Changing a minibinder against a LytTR family regulator

A tryptophan on a loop is the most distinctive residue of this site on a LytTR family transcriptional regulator. Around it lie tyrosines, a histidine and several charged side chains. The binder is a helical protein of 93 residues.

Target sequence, possibly a single domain: MDWDGNFSLMVDSEGQAGFRTIHADDILFFCVQQNQIIAHTLEEELFTGWYSLDRLWQALKLSDPRFYRTDRVYIVNLSKIKKLDREWGKIYFTEDPGPTSKHCYVARLKLSEVQSRITSLAAEGLS

Starting binder: MSEVEKKFEELFSKGENLEKLSEEERIEYVLDKVMSSPDIRELIEKNPEEVVKKIKEYLGKVSEKALKKGLEKFDSEASKKILEEIEKLEKEQ

The predicted pose of the binder on its target:
């Protein structure tokens, strides 16, 4: 019960610009790029220095029910989803996404579970 | 240089040595990097033929059976589109 939802994330991939504290409320999704896990916020990409999405998922699923591993290569904060394109399994985080809007993906067989979890989060007041 | 070529060069331009990986490890590594890029996922929608061509270039010599098996692990519309494109190219021969 003691996790406060904060991450200490690197500003650049090599850690040469130091750390910033980012709360889970501001994280849209995690993916792996440049041999490490990248955290995406609406405006930024921050570097965790971690390399195992599996291990991050094991910890997050016990710590914050908003996060879900939607795809082999993504962990998504489901409370941040504003649009879901079910044809491509494409997740957007703004209501009127444009060509440069951040997006990520959900696997085909996980679409129903993702929708169910979004509904459950809204009912619990966690979205 | 095409948008697909540019994105693949950005993804793999760090002098990576894939020669020491087994066929299955190369497939997993390349596909995980490709599928972890939202930009490339979107390019699969627009130009799956060129994306498939680039995947094969970065993989080097691998069996198509192994590549298809690796793609099935993703269970996504993107991986389905890649599989469809591979099958389409096989029929054109």
């Amino acid at each position: 019960m003691d996790w406060d939802g904060n991450f200490s994330l690197m500003v650049d991939s090599e850690g040469q610009a130091g750390f910033r504290t980012i709360h889970a409320d501001d994280i849209l999704f995690f993916c792996v790029q440049q041999n490490q896990i990248i955290a995406h916020t609406l405006e930024e990409e921050l570097f965790t220095g971690w390399y195992s999405l599996d291990r991050l998922w094991q910890a997050l699923k016990l710590s914050d029910p908003r996060f879900y591993r939607t795809d082999r290569v993504y962990i998504v904060n489901l409370s941040k989803i504003k649009k879901l394109d079910r044809e491509w399994g494409k997740i957007y985080f703004t209501e009127d996404p444009g060509p440069t809007s951040k997006h990520c993906y959900v696997a085909r067989l996980k679409l129903s579970e993702v929708q169910s979890r979004i509904t459950s989060l809204a009912a619990e007041g966690l979205s | 240089m095409s948008e697909v070529e540019k994105k693949f060069e950005e993804l793999f331009s760090k002098g990576e040595n894939l020669e020491k990986l087994s066929e299955e490890e190369r497939i997993e590594y390349v596909l995980d990097k490709v599928m972890s890029s939202p930009d490339i996922r979107e390019l699969i929608e627009k130009n799956p033929e060129e994306v498939v061509k680039k995947i094969k270039e970065y993989l080097g010599k691998v069996s198509e059976k192994a590549l298809k098996k690796g793609l099935e692990k993703f269970d996504s519309e993107a991986s389905k589109k890649i599989l469809e494109e591979i099958e389409k190219l096989e029929k054109e021969q």

Nothing here is measured in a laboratory: every structure is modelled, and every outcome is a computed judgment of the interface. Each mutant is made from, and compared with, the best design so far, called the parent. Mutations always refer to the binder.

What happens when p.Glu28Trp, p.Arg41Met and p.Glu42Tyr are combined?

Prediction: The modelled interaction gets much weaker, with no reliable placement of the binder. In the parent, these residues form salt bridges with the target's Arg72, Asp71 and Lys90, respectively. Removing their charges probably hurts, though no single mutation can be blamed.

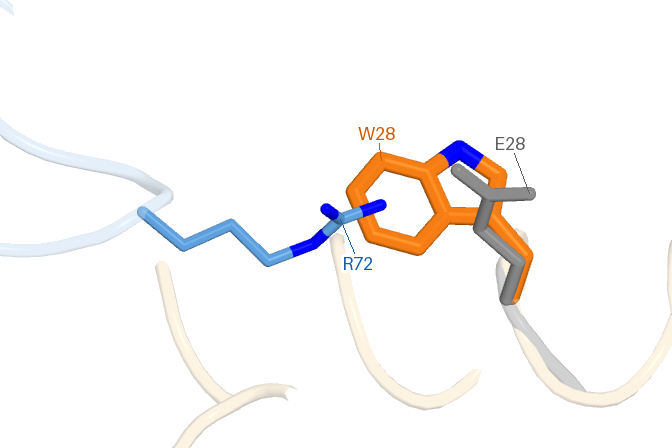
p.Glu28Trp overlaid on the parent's pose near target Arg72, with the old side chain gray, the new one orange and the target blue. Dashes in these pictures mark polar contacts in a single prediction; the text goes by what most predictions agree on, which may be fewer bonds.

How do p.Ser36Lys, p.Ser37Ala and p.Phe74Tyr fare together?

Prediction: This mutant comes out far behind, and its position is uncertain. Binder Ser36 originally hydrogen-bonds to the backbone of target Val32 and rests against Val73. Binder Ser37 grazes target Tyr74, while binder Phe74 lies against target Arg72. A lysine near that arginine may be repelled, but the effects cannot be separated.

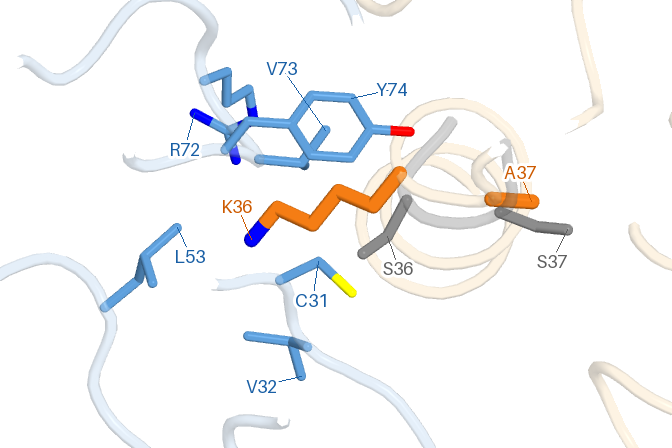
p.Ser36Lys and p.Ser37Ala overlaid on the parent's pose near target Val32, Arg72, Val73 and Tyr74.

What does p.Glu45Gln do?

Prediction: The predicted effect is strongly negative, leaving no trustworthy complex. Glu45, in the binder's third helix, leans on target Trp88 and pairs with Lys90. Glutamine keeps the shape but drops the charge, so this parent may depend on the salt bridge.

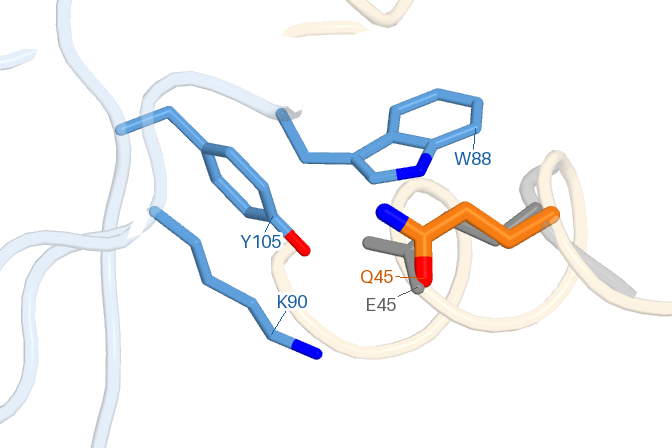
p.Glu45Gln overlaid on the parent's pose beside target Trp88, Lys90 and Tyr105.

What about p.Pro38Gln, earlier in that helix?

Prediction: Predicted binding is much weaker, and the model cannot settle on an arrangement. The binder's proline nestles against target Phe29, Tyr74 and His103, with a backbone hydrogen bond to the histidine. A flexible, polar replacement may give up that fit without securing another in this parent.

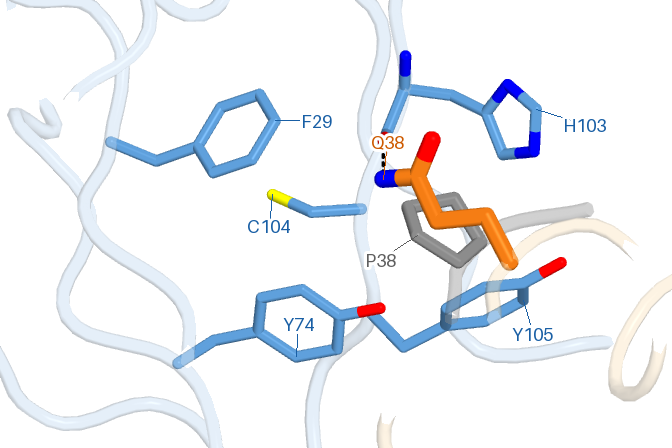
p.Pro38Gln with target Phe29, Tyr74, His103 and Tyr105.

What follows from shortening an acid with p.Glu42Asp?

Prediction: The mutant comes out behind. Aspartate keeps the salt bridge with target Lys90 and hydrogen-bonds to His103 and Tyr105, where glutamate has a backbone bond to Tyr105. Binder Asp75 also gains a salt bridge with target Arg108. However, binder Pro38 loses its packing on target Tyr74, and binder Lys81 its packing on target Trp88, which may outweigh the gains.

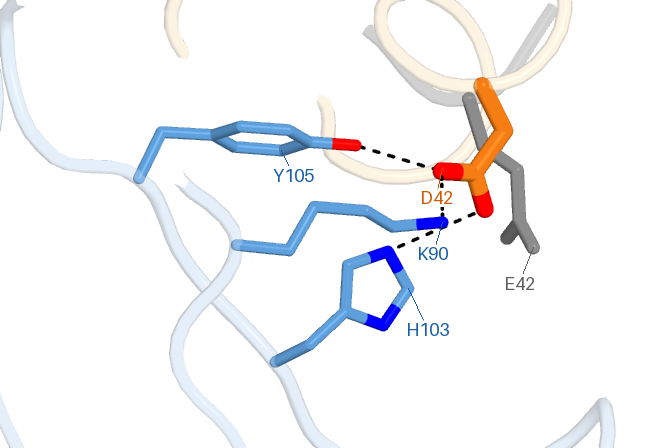
p.Glu42Asp beside target Lys90, His103 and Tyr105.

How does the second helix respond to p.Ser36Asp?

Prediction: The modelled interaction gets far weaker, with no dependable binding geometry. The serine's hydroxyl can donate a hydrogen bond to the backbone of target Val32, which a charged aspartate cannot. That loss may matter in this parent.

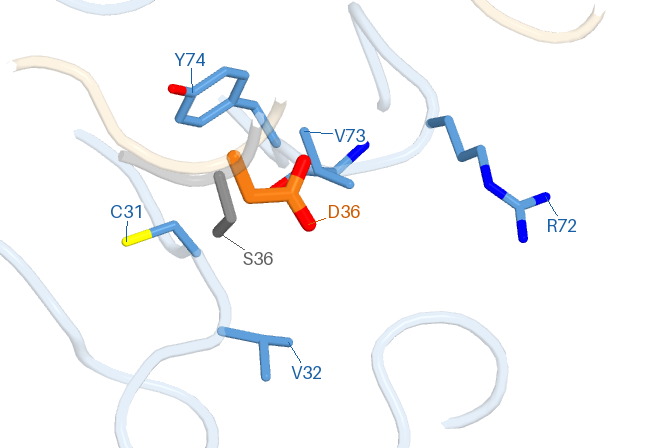
p.Ser36Asp overlaid on the parent's pose near target Val32, Arg72 and Val73.

What is the effect of p.Ser76Gln, p.Glu77Ala and p.Ala78Lys?

Prediction: The predicted effect is large and negative, and the binder's placement is unresolved. Binder Ser76 and Ala78 make only glancing contact, but Glu77, in the sixth helix, lies against target Trp88 and Arg108 and pairs with the arginine's charge. Trimming it to alanine is a plausible cause, though it is not tested alone.

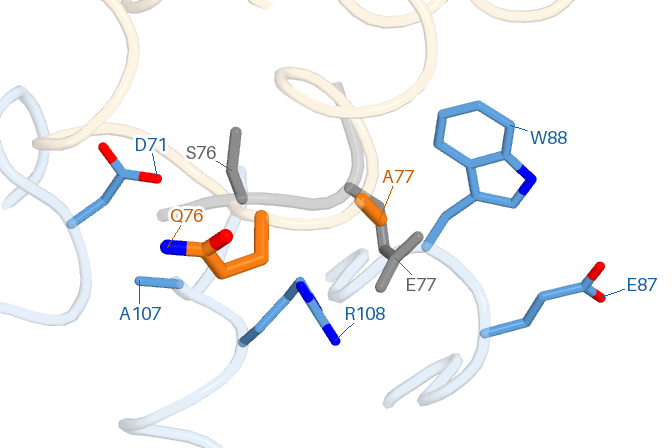
p.Glu77Ala and p.Ser76Gln overlaid on the parent's pose near target Asp71, Trp88 and Arg108.

Where do p.Leu11Glu, p.Glu45Ala and p.Lys80Val leave the design?

Prediction: They leave it far behind, without a convincing complex. Binder Leu11 only brushes target Gln33, and replacing binder Lys80 removes a positive charge near target Arg108. Alanine at 45, however, gives up the Lys90 salt bridge and most of the side chain that meets target Trp88, and is a reasonable suspect.

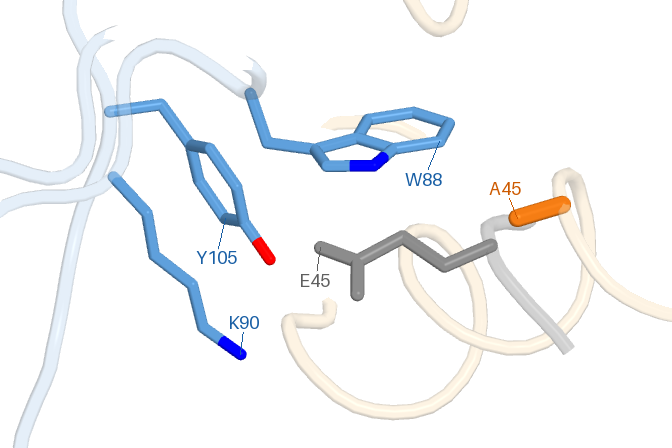
p.Glu45Ala with target Trp88, Lys90 and Tyr105.

What happens when p.Ser36Asp, p.Pro38Gln and p.Glu42Asp arrive together?

Prediction: Predicted binding is stronger, although each mutation alone sets the design back. Binder Asp36 trades the serine's hydrogen bond for a salt bridge with target Arg72, despite the nearby negative Asp71. Binder Gln38 hydrogen-bonds to target Tyr74 and the His103 backbone, and binder Asp42 engages target Lys90, His103 and Tyr105.

Meanwhile, binder Asp75 packs against target Ala107 and Arg108, and binder Glu28, Asp32 and Met35 lose contacts with target Arg72, Val73 and Tyr74, respectively. The binder seems to settle slightly differently, in a way that suits the combination. This mutant becomes the parent.

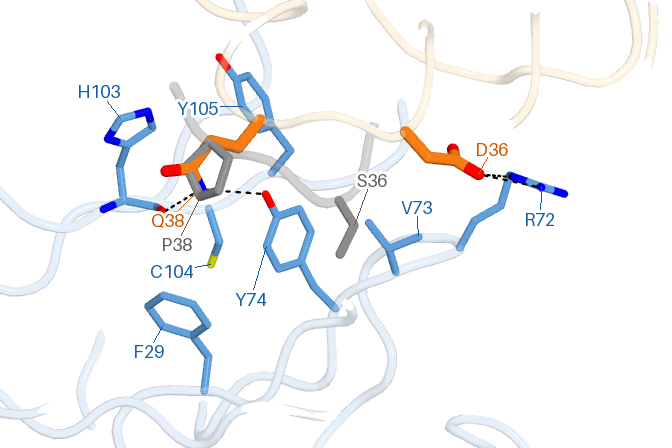
p.Pro38Gln and p.Ser36Asp among target Arg72, Val73, Tyr74 and His103.

What does an aromatic ring do, through p.Glu77Phe?

Prediction: The modelled interaction gets stronger. The glutamate's salt bridge with target Arg108 goes, but phenylalanine keeps the packing on Trp88 and Arg108 and extends it to Glu87 and Gly89. A broad, flat ring probably suits the surface between tryptophan and arginine. Phe77 is carried forward.

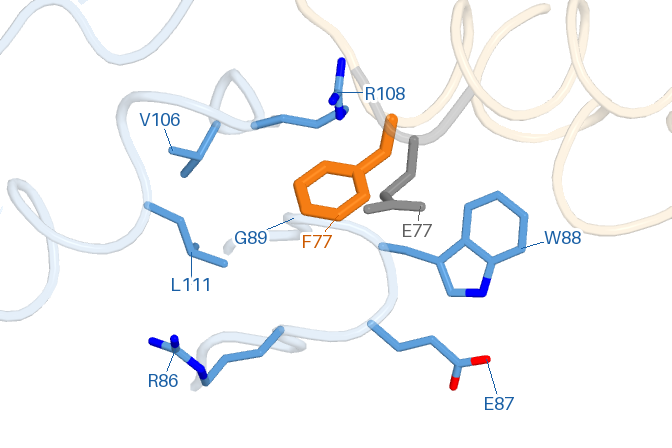
p.Glu77Phe among target Glu87, Trp88, Gly89 and Arg108.

How do p.Asp36His, p.Arg41Asn and p.Phe74Asn compare with this parent?

Prediction: Predicted binding is much weaker. Binder His36 hydrogen-bonds to target Asp71 but lacks the salt bridge with Arg72. Binder Asn41 still touches target Tyr105 but loses the charge pairing with Asp71. Binder Asn74 exchanges packing on target Arg72 for a backbone bond to Arg108, and binder Gln38 lets go of target Tyr74. New contacts near target Glu87 and Trp88 apparently cannot offset these combined losses.

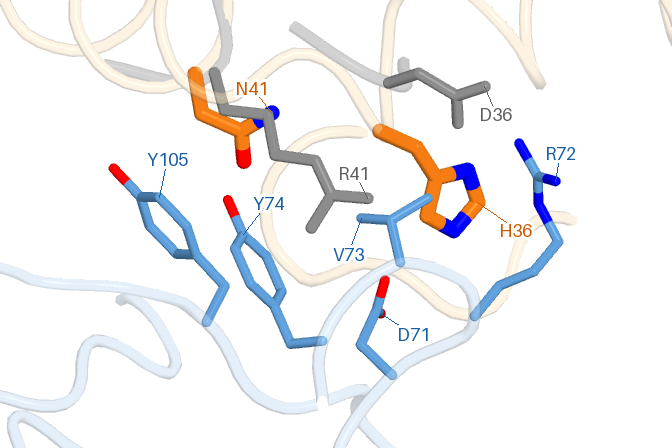
p.Asp36His and p.Arg41Asn near target Asp71, Arg72 and Tyr105.

What does the smaller side chain of p.Phe77Thr do?

Prediction: The mutant falls behind the parent. Threonine touches target Trp88 but no longer reaches Glu87, Gly89 or Arg108, and binder Phe74 slips off target Arg72. It is probably too small to cover this patch.

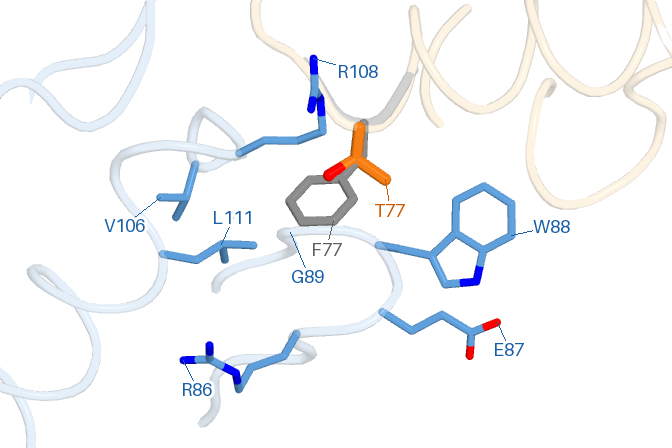
p.Phe77Thr among target Glu87, Trp88, Gly89 and Arg108.

And p.Phe77Leu?

Prediction: The predicted effect is negative. Leucine reaches target Trp88 and Arg108 but misses Glu87 and Gly89. Binder Phe74 and Lys80 also lose packing, although binder Lys81 gains a salt bridge with target Glu87. Hydrophobic character alone seems insufficient, and the ring's breadth probably matters.

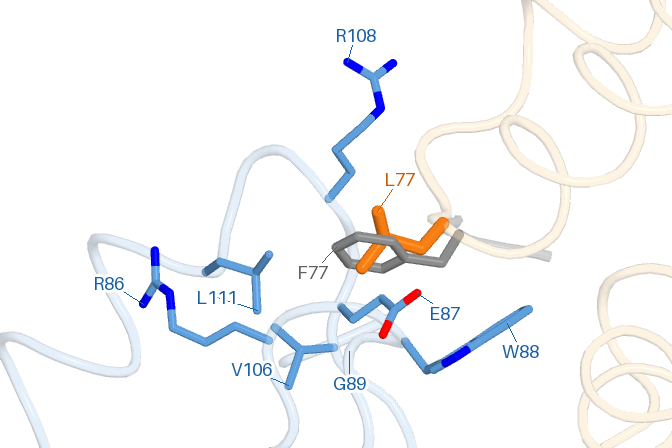
p.Phe77Leu among target Glu87, Trp88, Gly89 and Arg108.

What happens on restoring proline with p.Gln38Pro?

Prediction: The modelled interaction gets weaker. Glutamine's hydrogen bonds to target Tyr74 and His103 disappear, and proline merely skims Val32 and Tyr74 without recovering its original fit. The preferred residue here evidently depends on the rest of the binder.

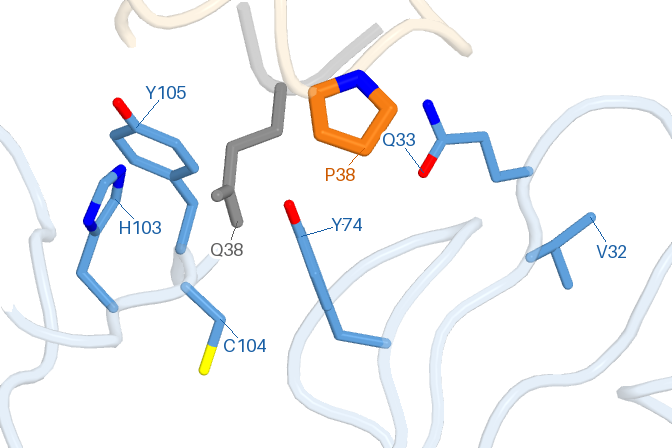
p.Gln38Pro near target Val32, Tyr74 and His103.

How does p.Glu45Gln behave in the current parent?

Prediction: This time it comes out ahead. The glutamate pairs with target Lys90 but also sits near the negative Asp85. Glutamine removes that repulsion, stays against Trp88 and hydrogen-bonds to Tyr105, while binder Asp42 pairs with Lys90. Unlike the starting design, this rearranged interface can apparently spare the charge at 45. Gln45 joins the parent.

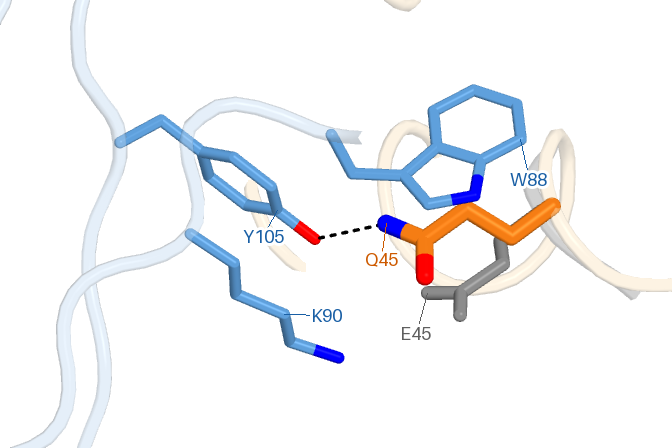
p.Glu45Gln beside target Trp88, Lys90 and Tyr105.

What about a similar swap of acid for amide, p.Asp42Asn?

Prediction: Predicted binding is weaker. Asparagine preserves the contacts with target His103 and Tyr105, but the salt bridge with Lys90 becomes a neutral hydrogen bond. With the shape nearly unchanged, the missing charge is the likely cause.

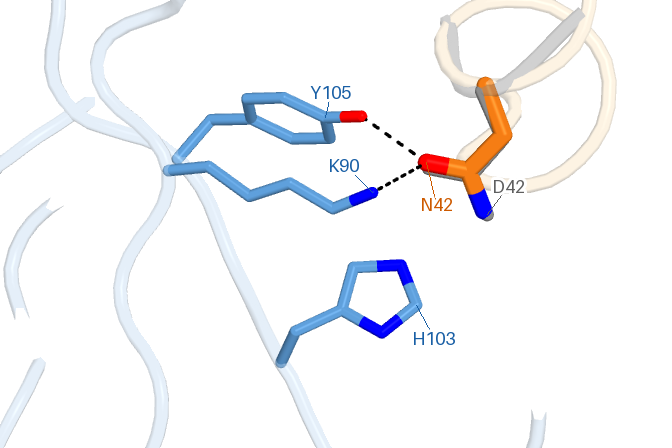
p.Asp42Asn beside target Lys90, His103 and Tyr105.

How does the longer amide of p.Asp42Gln fare?

Prediction: It comes out behind as well. Glutamine hydrogen-bonds to target Lys90 and lies against His103, but the aspartate's salt bridge and its hydrogen bonds to His103 and Tyr105 are gone. Binder Gln45 also loses its bond to Tyr105. Length as well as charge appears to shape this network.

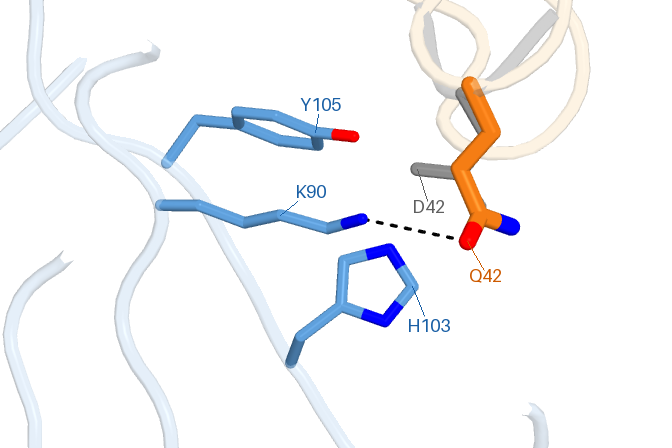
p.Asp42Gln beside target Lys90, His103 and Tyr105.

What results from p.Asp36Val, p.Lys80Glu and p.Lys81Trp?

Prediction: The modelled interaction gets much weaker. Binder Val36 keeps the packing on target Arg72 and Val73 but loses the salt bridge. Binder Trp81 touches target Trp88, as lysine does. Binder Glu80 turns repulsion from target Arg108 into a salt bridge, yet binder Asp75 loses its own salt bridge and backbone bond to that arginine, and binder Phe74 leaves target Arg72. The two acids may compete, though the mutations are not tested separately.

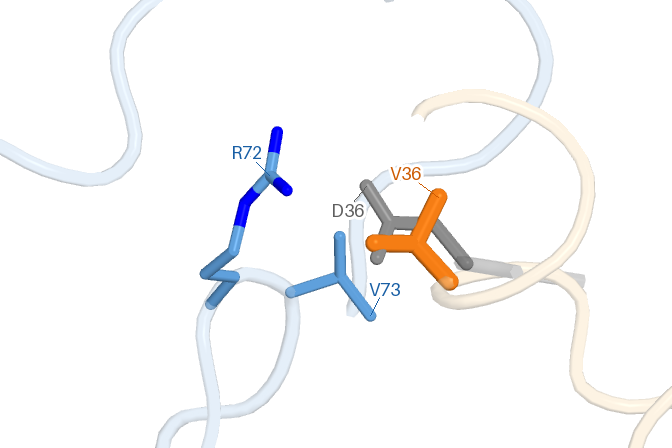
p.Asp36Val beside target Arg72 and Val73.

What does reversing a charge with p.Arg41Glu do?

Prediction: The predicted effect is strongly negative, and the binder has no clear docking position. Its arginine pairs with target Asp71 and lies along Tyr105. Glutamate would put acid against acid, which probably explains the result.

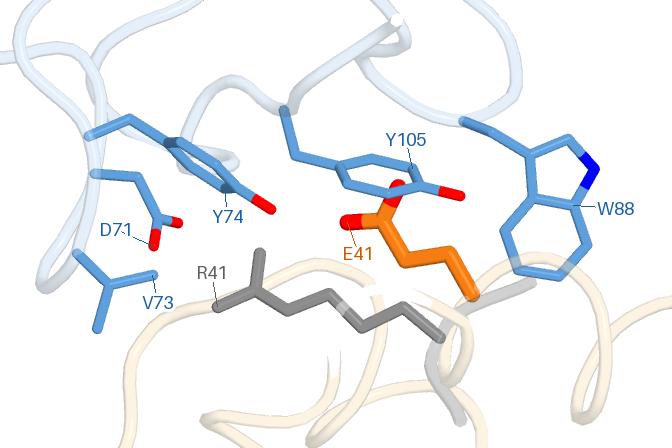
p.Arg41Glu overlaid on the parent's pose near target Asp71 and Tyr105.

The best design overall carries p.Ser36Asp, p.Pro38Gln, p.Glu42Asp, p.Glu45Gln and p.Glu77Phe. It comes out far ahead of the start in the prediction, with a confidently modelled interface.

Final binder: MSEVEKKFEELFSKGENLEKLSEEERIEYVLDKVMDSQDIRDLIQKNPEEVVKKIKEYLGKVSEKALKKGLEKFDSFASKKILEEIEKLEKEQ

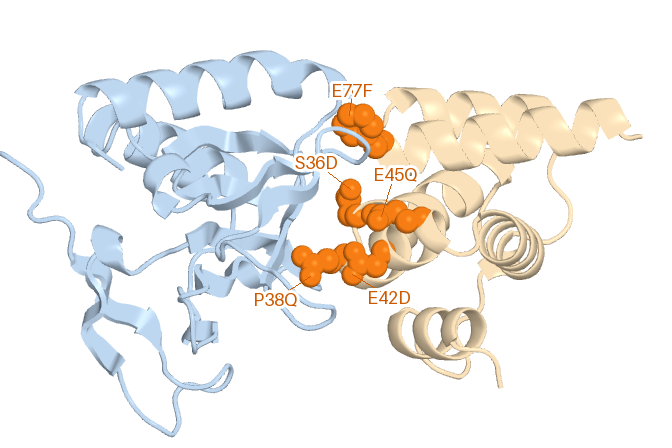
The whole final complex, with the target pale blue, the binder pale orange and the side chains that differ from the start as orange spheres.

What does this target want from a binder? The predictions favor a polar network along the binder's third helix: arginine at 41 facing target Asp71, a short acid at 42 joining target Lys90, His103 and Tyr105, and glutamines at 38 and 45 bonding to target Tyr74 and Tyr105, respectively. They also favor an aromatic ring at binder position 77, spread across target Trp88 and Arg108. On either side, binder Asp32, Asp36 and Phe74 meet target Arg72, and binder Asp75 holds the backbone of target Arg108 and Leu109, though these roles are less directly tested.

The predictions argue against an acid at binder position 41, an amide at 42, smaller side chains in place of Phe77, and adding a salt bridge at the expense of established contacts. Context matters too: the favored residues at 36, 38, 42 and 45 each weaken predicted binding when placed alone in the starting design, so they are best considered as a set.